# Designing a minibinder for a SleB domain-containing cell wall hydrolase

The target is a cell wall hydrolase SleB domain-containing protein from Pseudomonadota.

Target sequence: MLMHAVAANDTKQRELTCLAKNVYYEARGEPLEGQFGVAEVTMNRVVDSRYPGTICEVVYQQRWDYLRKRNVGAFSWTEFDMVEEPQGRAWTTAMSVADAAFHGRRTQMLQGAVHYHAEHIQPSWSRGKEPVARIGRHTFYR

Starting minibinder: MLQEELKDMIEHFEAEGGPARQLLSNLIDVLEDEEDKGDLPEKFKKLLKELKELAKDRGISAETIVEVVKKYLAQ

Folding the sequences together gives this model.
């Protein structure tokens, strides 16, 4: 019993840390709702069979880059070995956002979104799709 | 060209390895992007459908994924 509970808690903390890091690096400086948007997209991927089944796997997933003929990080911050450790108020906020999303916080506006992009770009995959939400500097899609 | 891209993805996986779920996810992503553009040939629509069925098995092996893709590439 105790050994089982300790191992489950370690796994949960690792997953929460992965989620918080993704929120921190992808959405620090965004309004709070935009930070929840990134967290929610991450969690929506975890439950979608087209994606890896754990938060850490989703966050550190590599996607195929056909131009370079290699895999690159789905979230580009994950490719930098010299990324500074998260710290400060932005990190405290990211941890709080991650905790809420991990425990089920969901926004009706996002409607199961699994994609987003910065508002100033138009990725080819987004053409012809209707966004489900615009929050901060991000546009979200199902 | 989609057939060449799928072949490159398999060859890269065979050379470098990696998680089976990641390979599966990337194959589905590439095929879904082409389907969204309206450019997906029928044999690859069938491949996409089969890969989505395989995705339901969280324990699916990379060997099975590779064999399925190679089956469609040989057509």
């Amino acid at each position: 019993m105790l050994m089982h509970a300790v191992a489950a808690n370690d796994t949960k903390q690792r997953e929460l840390t992965c989620l918080a890091k993704n929120v921190y690096y992808e959405a620090r400086g965004e309004p709070l709702e935009g930070q929840f948007g990134v967290a929610e997209v991450t969690m929506n991927r975890v439950v979608d069979s087209r994606y890896p089944g754990t938060i850490c796997e989703v966050v550190y997933q590599q996607r195929w880059d056909y131009l370079r003929k290699r895999n690159v990080g789905a979230f580009s911050w994950t490719e930098f070995d010299m990324v500074e450790e998260p710290q400060g108020r932005a990190w405290t906020t990211a941890m709080s956002v991650a905790d809420a999303a991990f425990h089920g916080r969901r926004t009706q506006m996002l409607q199961g979104a699994v994609h987003y992009h910065a508002e100033h770009i138009q990725p080819s995959w987004s053409r012809g799709k209707e966004p489900v939400a615009r929050i901060g500097r991000h546009t979200f899609y199902r | 060209m989609l057939q060449e891209e799928l072949k490159d993805m398999i060859e890269h996986f065979e050379a470098e390895g990696g998680p089976a779920r990641q390979l599966l996810s990337n194959l589905i992503d590439v095929l879904e992007d082409e389907e969204d553009k309206g450019d997906l040939p029928e044999k690859f629509k069938k491949l996409l459908k089969e890969l989505k069925e395989l995705a339901k098995d969280r324990g699916i092996s990379a060997e099975t994924i590779v064999e399925v893709v190679k089956k469609y590439l040989a057509q």

All structures and effects described here come from computational prediction of the binding interface, not from measurement.

## Candidate 1: D8W, E32M, R58H

The D8W/E32M/R58H variant is predicted to lose much of its affinity. In the parent, binder D8 rests against target W64 and pairs with target K69. Binder E32 forms a salt bridge with target R50, and binder R58 hydrogen-bonds to the backbone of target Y51. The candidate has no reliable docked structure. Removing both acids may be costly, but the replacements cannot be separated.

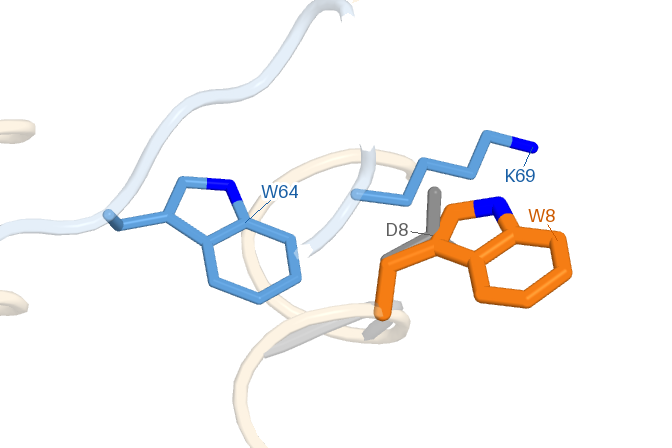
D8W, overlaid on the parent's pose, is shown with target W64 and K69 (old side chain gray, new one orange, target residues blue). Each close-up shows one of several predicted models, with close polar atoms joined by dashes; the text follows the consensus of the predictions, so the two can differ.

## Candidate 2: V30L

With V30L, the modelled complex seems more loosely bound. V30, in binder helix 2, only grazes target W64, and leucine keeps no consistent contact. Nearby, binder N26 loses its hydrogen bond to target N71. The longer side chain may disturb local packing while adding nothing to the interface.

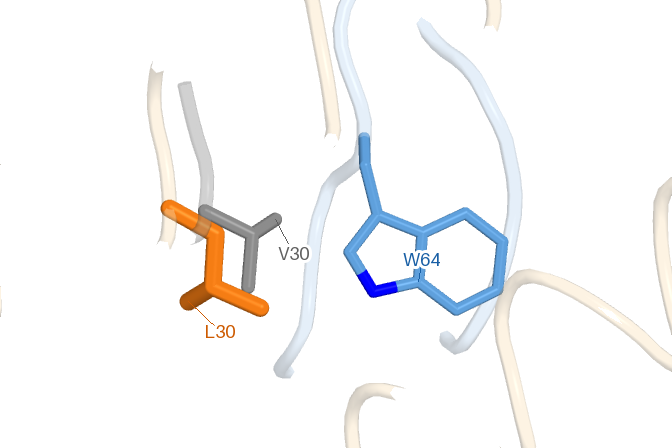
V30L is shown with target W64.

## Candidate 3: K7E, H12Y, D29E

With K7E, H12Y and D29E, predicted binding comes out stronger than for the parent. In binder helix 1, H12 touches only target W64, whereas the larger tyrosine ring also reaches R70 and N71. Binder E29 preserves the aspartate's packing and salt bridge with target R63, and position 7 stays off the interface.

The backbone of binder S25 gains a hydrogen bond to target R63, while binder N26 loses its bond to target N71. Tyrosine's wider coverage is a plausible source of the gain, though it is not tested alone. This candidate becomes the parent.

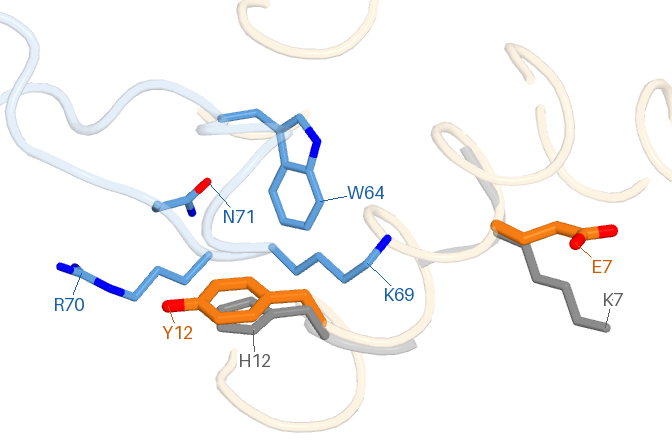
H12Y and K7E are shown with target W64, K69, R70 and N71.

## Candidate 4: Q22D

The Q22D variant is expected to lose affinity. In binder helix 2, aspartate keeps glutamine's hydrogen bond to the backbone of target Q62, but its packing shifts from Q62 to Q61. Binder S25 loses its backbone bond to target R63, and binder E29 and A55 stop packing against target R63 and S49, respectively. Holding the Q62 bond with a shorter side chain may pull the binder out of position.

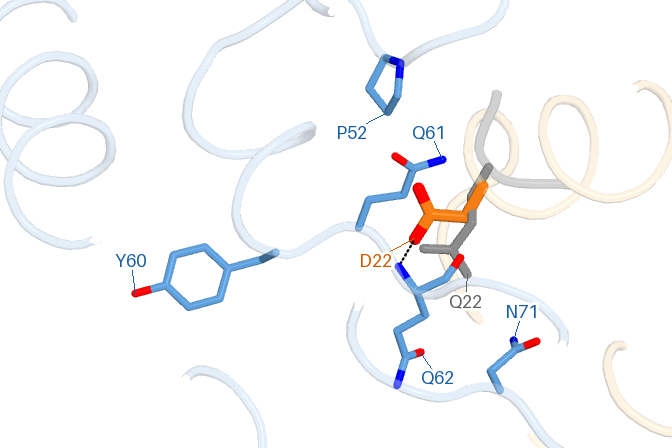
Q22D is shown with target P52, Y60, Q61, Q62 and N71.

## Candidate 5: N26I

With N26I, the predicted complex seems far more loosely bound. N26, in binder helix 2, hydrogen-bonds to target R63 and the Q62 backbone while lying against R63 and W64. The isoleucine variant cannot be placed with confidence. Its branched, nonpolar side chain offers no hydrogen bonds, which suggests that this site needs asparagine's compact, polar amide.

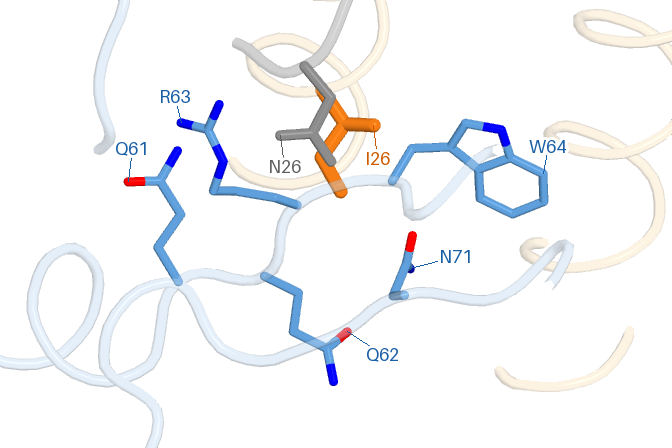
N26I is shown with target Q61, Q62, R63, W64 and N71.

## Candidate 6: R21F, E29D, A55F

With R21F, E29D and A55F, computed binding comes out much weaker than for the parent. In binder helix 2, F21 keeps arginine's packing against target Y51 and P52 but cannot hydrogen-bond to the S49 backbone. Binder D29 retains only the salt bridge with target R63. In binder helix 3, position 55 trades contact with target S49 for R50.

Binder D8 gains packing against target K69, but binder S25 loses its bonds to target Q61 and the R50 backbone, along with its own backbone bond to R63. The new rings may unsettle this polar network.

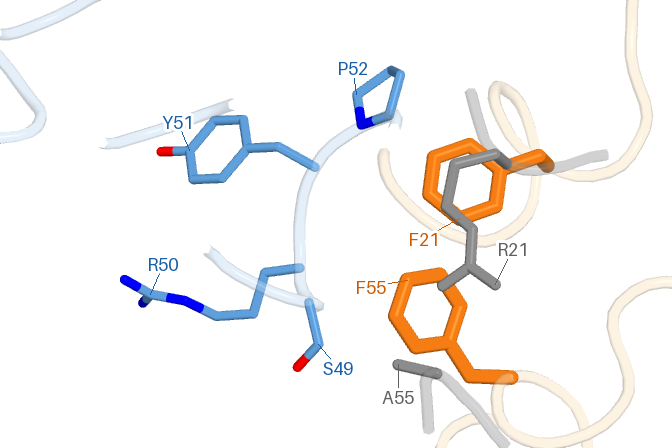
R21F and A55F are shown with target S49, R50, Y51 and P52.

## Candidate 7: Y12V, R21F, E29D

The Y12V/R21F/E29D variant is predicted to lose a great deal of affinity, and its placement on the target is uncertain. Valine is probably too short to cover target W64, R70 and N71 as binder Y12 does. The other replacements again remove the binder's means of bonding to the target S49 backbone and shorten the acid facing target R63.

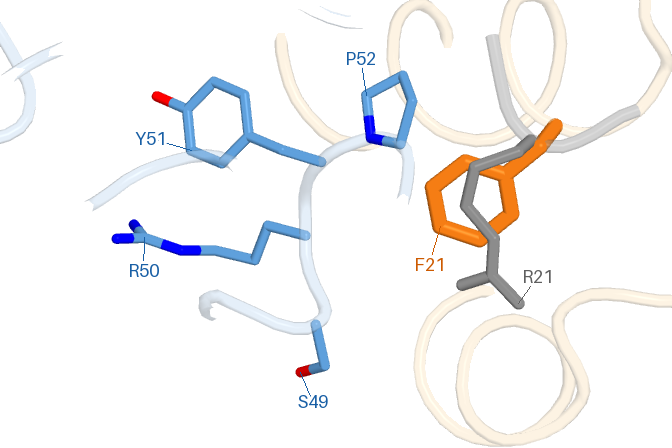
R21F is shown with target S49, R50, Y51 and P52.

## Candidate 8: E5V, D33I, A55K

With E5V, D33I and A55K, the modelled complex seems much looser, and no dependable arrangement emerges. E5, in binder helix 1, hydrogen-bonds to target W64 and lies against W64 and Y66. Binder D33 only brushes target W125, and binder A55 sits against target S49. Valine cannot supply glutamate's bond, and lysine may be repelled by target R50, but neither effect is isolated.

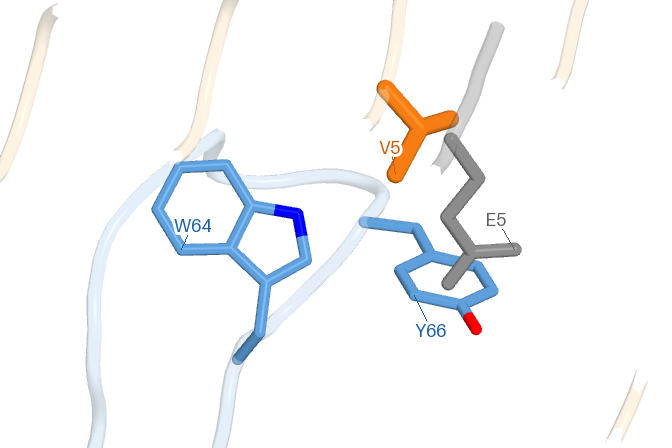
E5V is shown with target W64 and Y66.

## Candidate 9: S25Q, R58N

With S25Q and R58N, predicted binding comes out far weaker than for the parent, with no well-defined complex. The small hydroxyl side chain of binder S25 bonds to target Q61, R63 and the R50 backbone, and glutamine may be too long for that space. In the binder loop, asparagine probably falls short of the target Y51 backbone that R58 reaches.

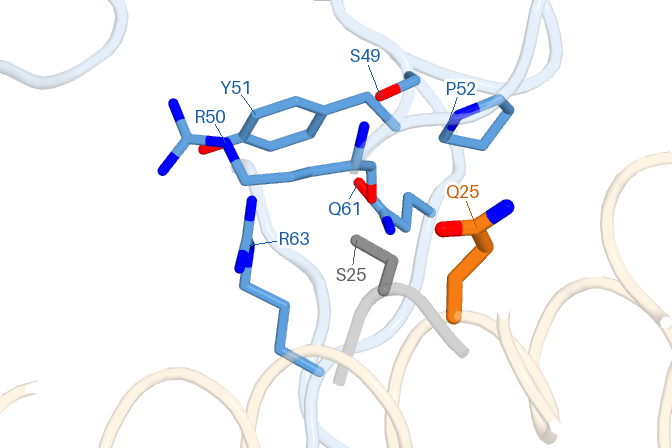
S25Q is shown with target S49, R50, Y51, P52, Q61 and R63.

## Candidate 10: E5T, E32Q

The E5T/E32Q variant is expected to lose substantial affinity. Binder T5 only skims target W64, giving up glutamate's hydrogen bond and its packing against W64 and Y66. Binder Q32 has glutamate's length without its charge, and the salt bridge to target R50 dwindles to a marginal contact. Binder A55 also leaves target S49. Reach appears to matter at position 5 and charge at position 32.

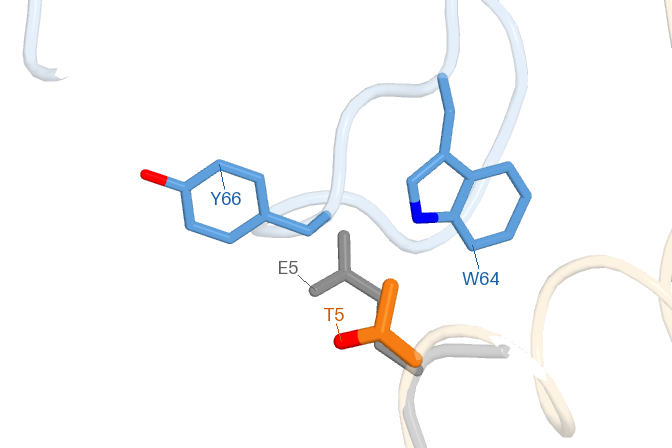
E5T is shown with target W64 and Y66.

## Candidate 11: E5D, D8P, R21S

With E5D, D8P and R21S, the computed complex seems far more loosely bound and lacks a trustworthy structure. The candidate shortens the binder side chains that reach target W64 and Y66 (position 5) and S49, Y51 and P52 (position 21). Proline removes the acid paired with target K69 and may also distort binder helix 1.

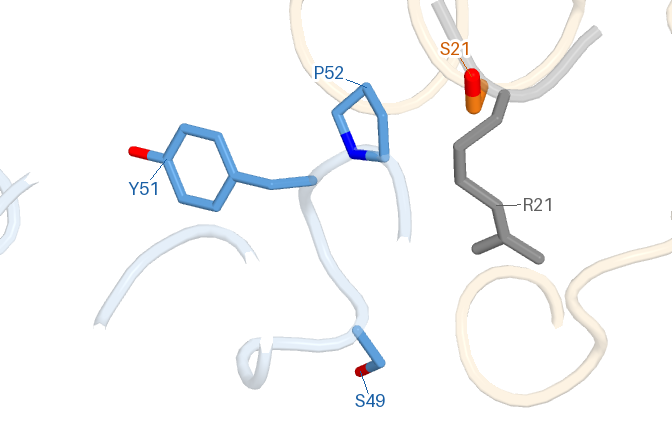
R21S is shown with target S49, Y51 and P52.

## Candidate 12: E29D, D33T

With E29D and D33T, modelled binding comes out stronger than for the parent. In binder helix 2, T33 settles against target W125, which aspartate only grazes. A neutral side chain with a methyl group plausibly suits the indole ring better than a carboxylate does.

Binder D29 keeps both packing and salt bridge with target R63, although binder S25 loses its backbone bond there. E29D restores the starting residue, so it need not explain the losses in candidates 6 and 7. This candidate becomes the parent.

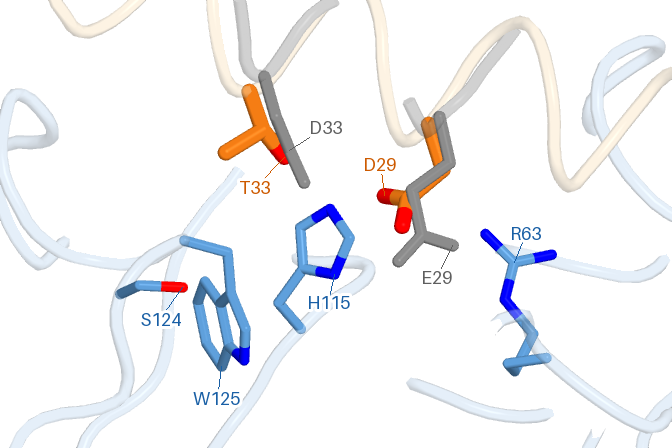
E29D and D33T are shown with target R63, H115, S124 and W125.

## Candidate 13: I28L, K37E, R58I

The I28L/K37E/R58I variant is predicted to lose much of its affinity, and its docking is unresolved. In the parent, binder I28 lies against target R50, while binder K37 hardly meets target S124. Isoleucine at binder position 58 cannot reproduce arginine's bond to the target Y51 backbone. That loss may matter, though the other replacements could contribute.

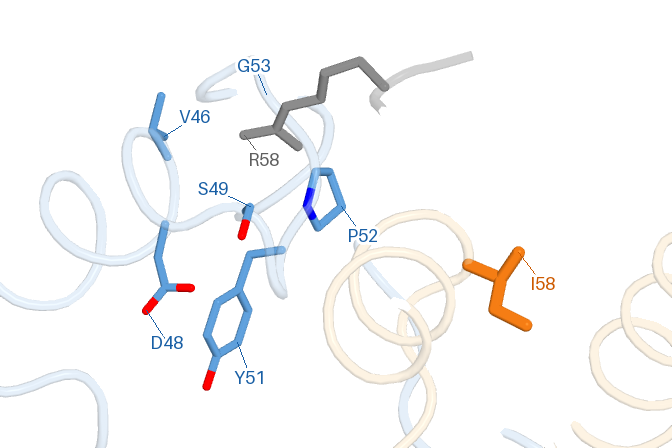
R58I, overlaid on the parent's pose, is shown with target V46, D48, S49, Y51, P52 and G53.

## Candidate 14: E32Q, K37L, R58N

With E32Q, K37L and R58N, the predicted complex seems much more loosely bound. Binder Q32 again loses the salt bridge and nearly all contact with target R50. Binder L37 and N58 make no lasting contacts, so the bond to the target Y51 backbone disappears. Binder S25 also loses its bond to target R63, and binder N26 slips off target W64, suggesting that the loosening spreads to the centre of the interface.

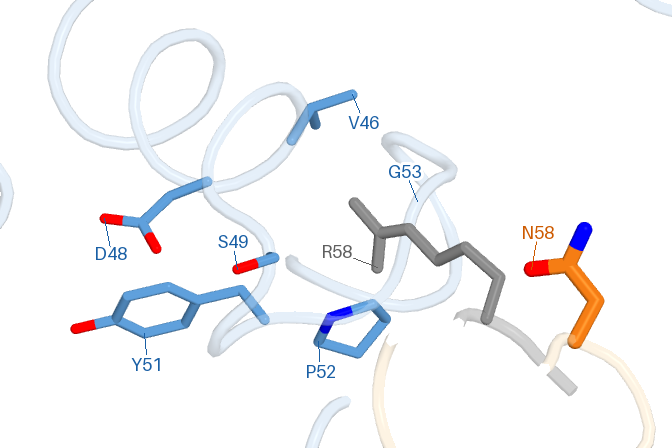
R58N is shown with target V46, D48, S49, Y51, P52 and G53.

## Candidate 15: Y12P, D29Y, R58L

With Y12P, D29Y and R58L, computed binding comes out far weaker than for the parent, and no convincing complex forms. Proline removes the binder ring covering target W64, R70 and N71 and may kink helix 1. Tyrosine replaces the acid paired with target R63, and leucine cannot bond to the target Y51 backbone. Any of these could contribute.

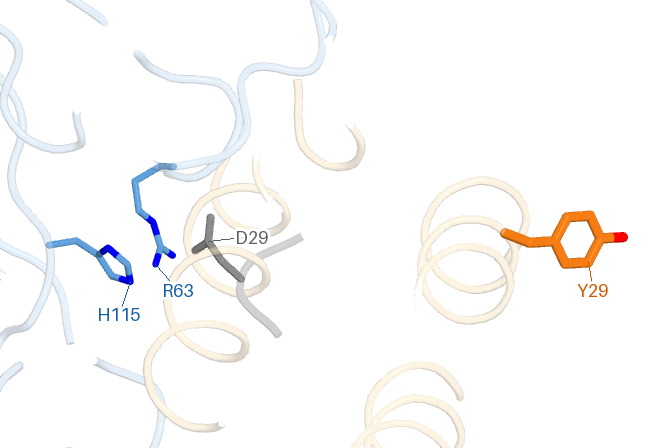
D29Y, overlaid on the parent's pose, is shown with target R63 and H115.

## Candidate 16: E5N, E32D

The E5N/E32D variant is expected to lose a large part of its affinity, and its position on the target is doubtful. Both replacements stay polar but shorten a binder glutamate, one facing target W64 and Y66, the other target R50. Aspartate keeps the negative charge, so insufficient reach at one or both sites is a reasonable explanation.

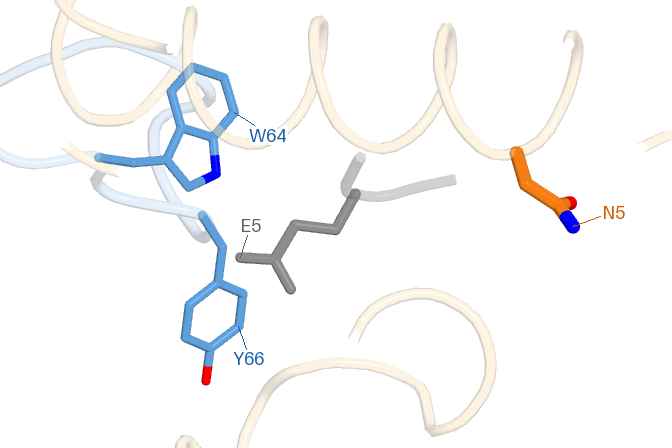
E5N, overlaid on the parent's pose, is shown with target W64 and Y66.

## Candidate 17: S25T

With S25T, the modelled complex seems more tightly bound. Binder T25 keeps serine's hydrogen bonds to target Q61 and the R50 backbone, and adds packing against Y51 and Q61. Binder Q22 also gains contact with target Q61.

Target R63 loses its hydrogen bonds to binder positions 25 and 26, along with its packing and salt bridge with binder D29. The snugger fit from threonine's extra methyl group apparently outweighs these losses. This replacement is carried forward.

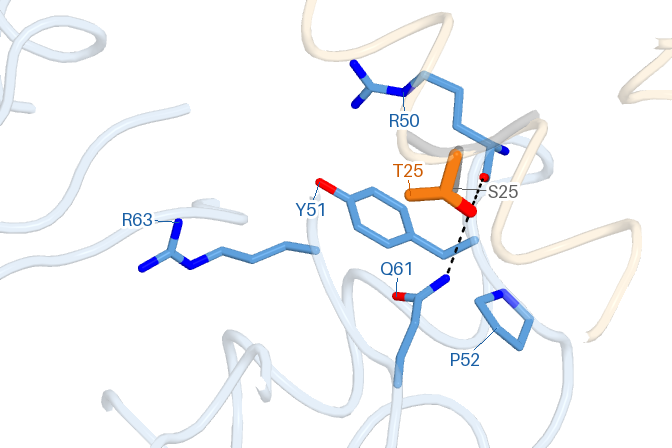
S25T is shown with target R50, Y51, P52, Q61 and R63.

## The final design

Candidate 17 is the best overall, carrying K7E, H12Y, S25T and D33T relative to the start. It is predicted to bind far better than the starting design, with a confidently modelled interface.

Final sequence: MLQEELEDMIEYFEAEGGPARQLLTNLIDVLETEEDKGDLPEKFKKLLKELKELAKDRGISAETIVEVVKKYLAQ

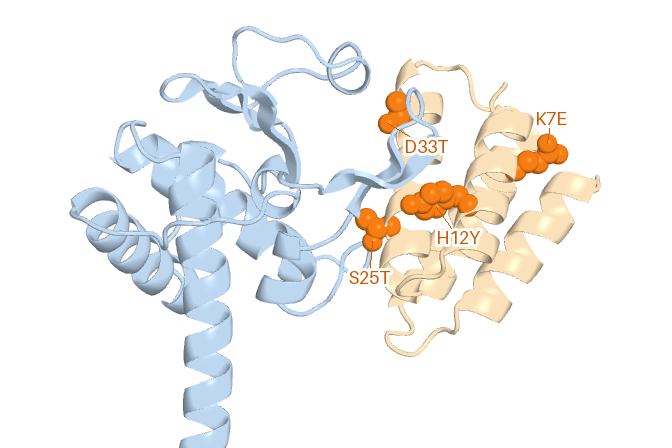
The whole final complex shows the target in pale blue, the binder in pale orange and side chains that differ from the start as orange spheres.

## What this target wants from a binder

In binder helix 1, the predictions favor surrounding target W64 with E5, D8, M9 and Y12. Position 5 suits a long hydrogen-bonding side chain, position 8 an acid for target K69, and position 12 a large aromatic ring that reaches target R70 and N71.

In binder helix 2, they favor polar side chains that meet the target's backbone: R21 at target S49, Q22 and N26 at target Q62, and a compact T25 at target R50. Binder I28 and the full-length acid E32 hold the target R50 side chain, T33 rests on target W125, and D36 pairs with target K129. In the binder loop, R58 supplies the reach to bond with the target Y51 backbone. The salt bridge from binder position 29 to target R63 appears expendable once T25 is present.

On the binder, the predictions argue against shortening Q22, making N26 hydrophobic or enlarging V30 to leucine. They also disfavor shortening E5, neutralizing or shortening E32, replacing R21 or R58, and putting proline in helix 1, though that evidence comes only from combined replacements. Overall, they favor modest additions of packing that preserve the hydrogen bonds to the target's backbone.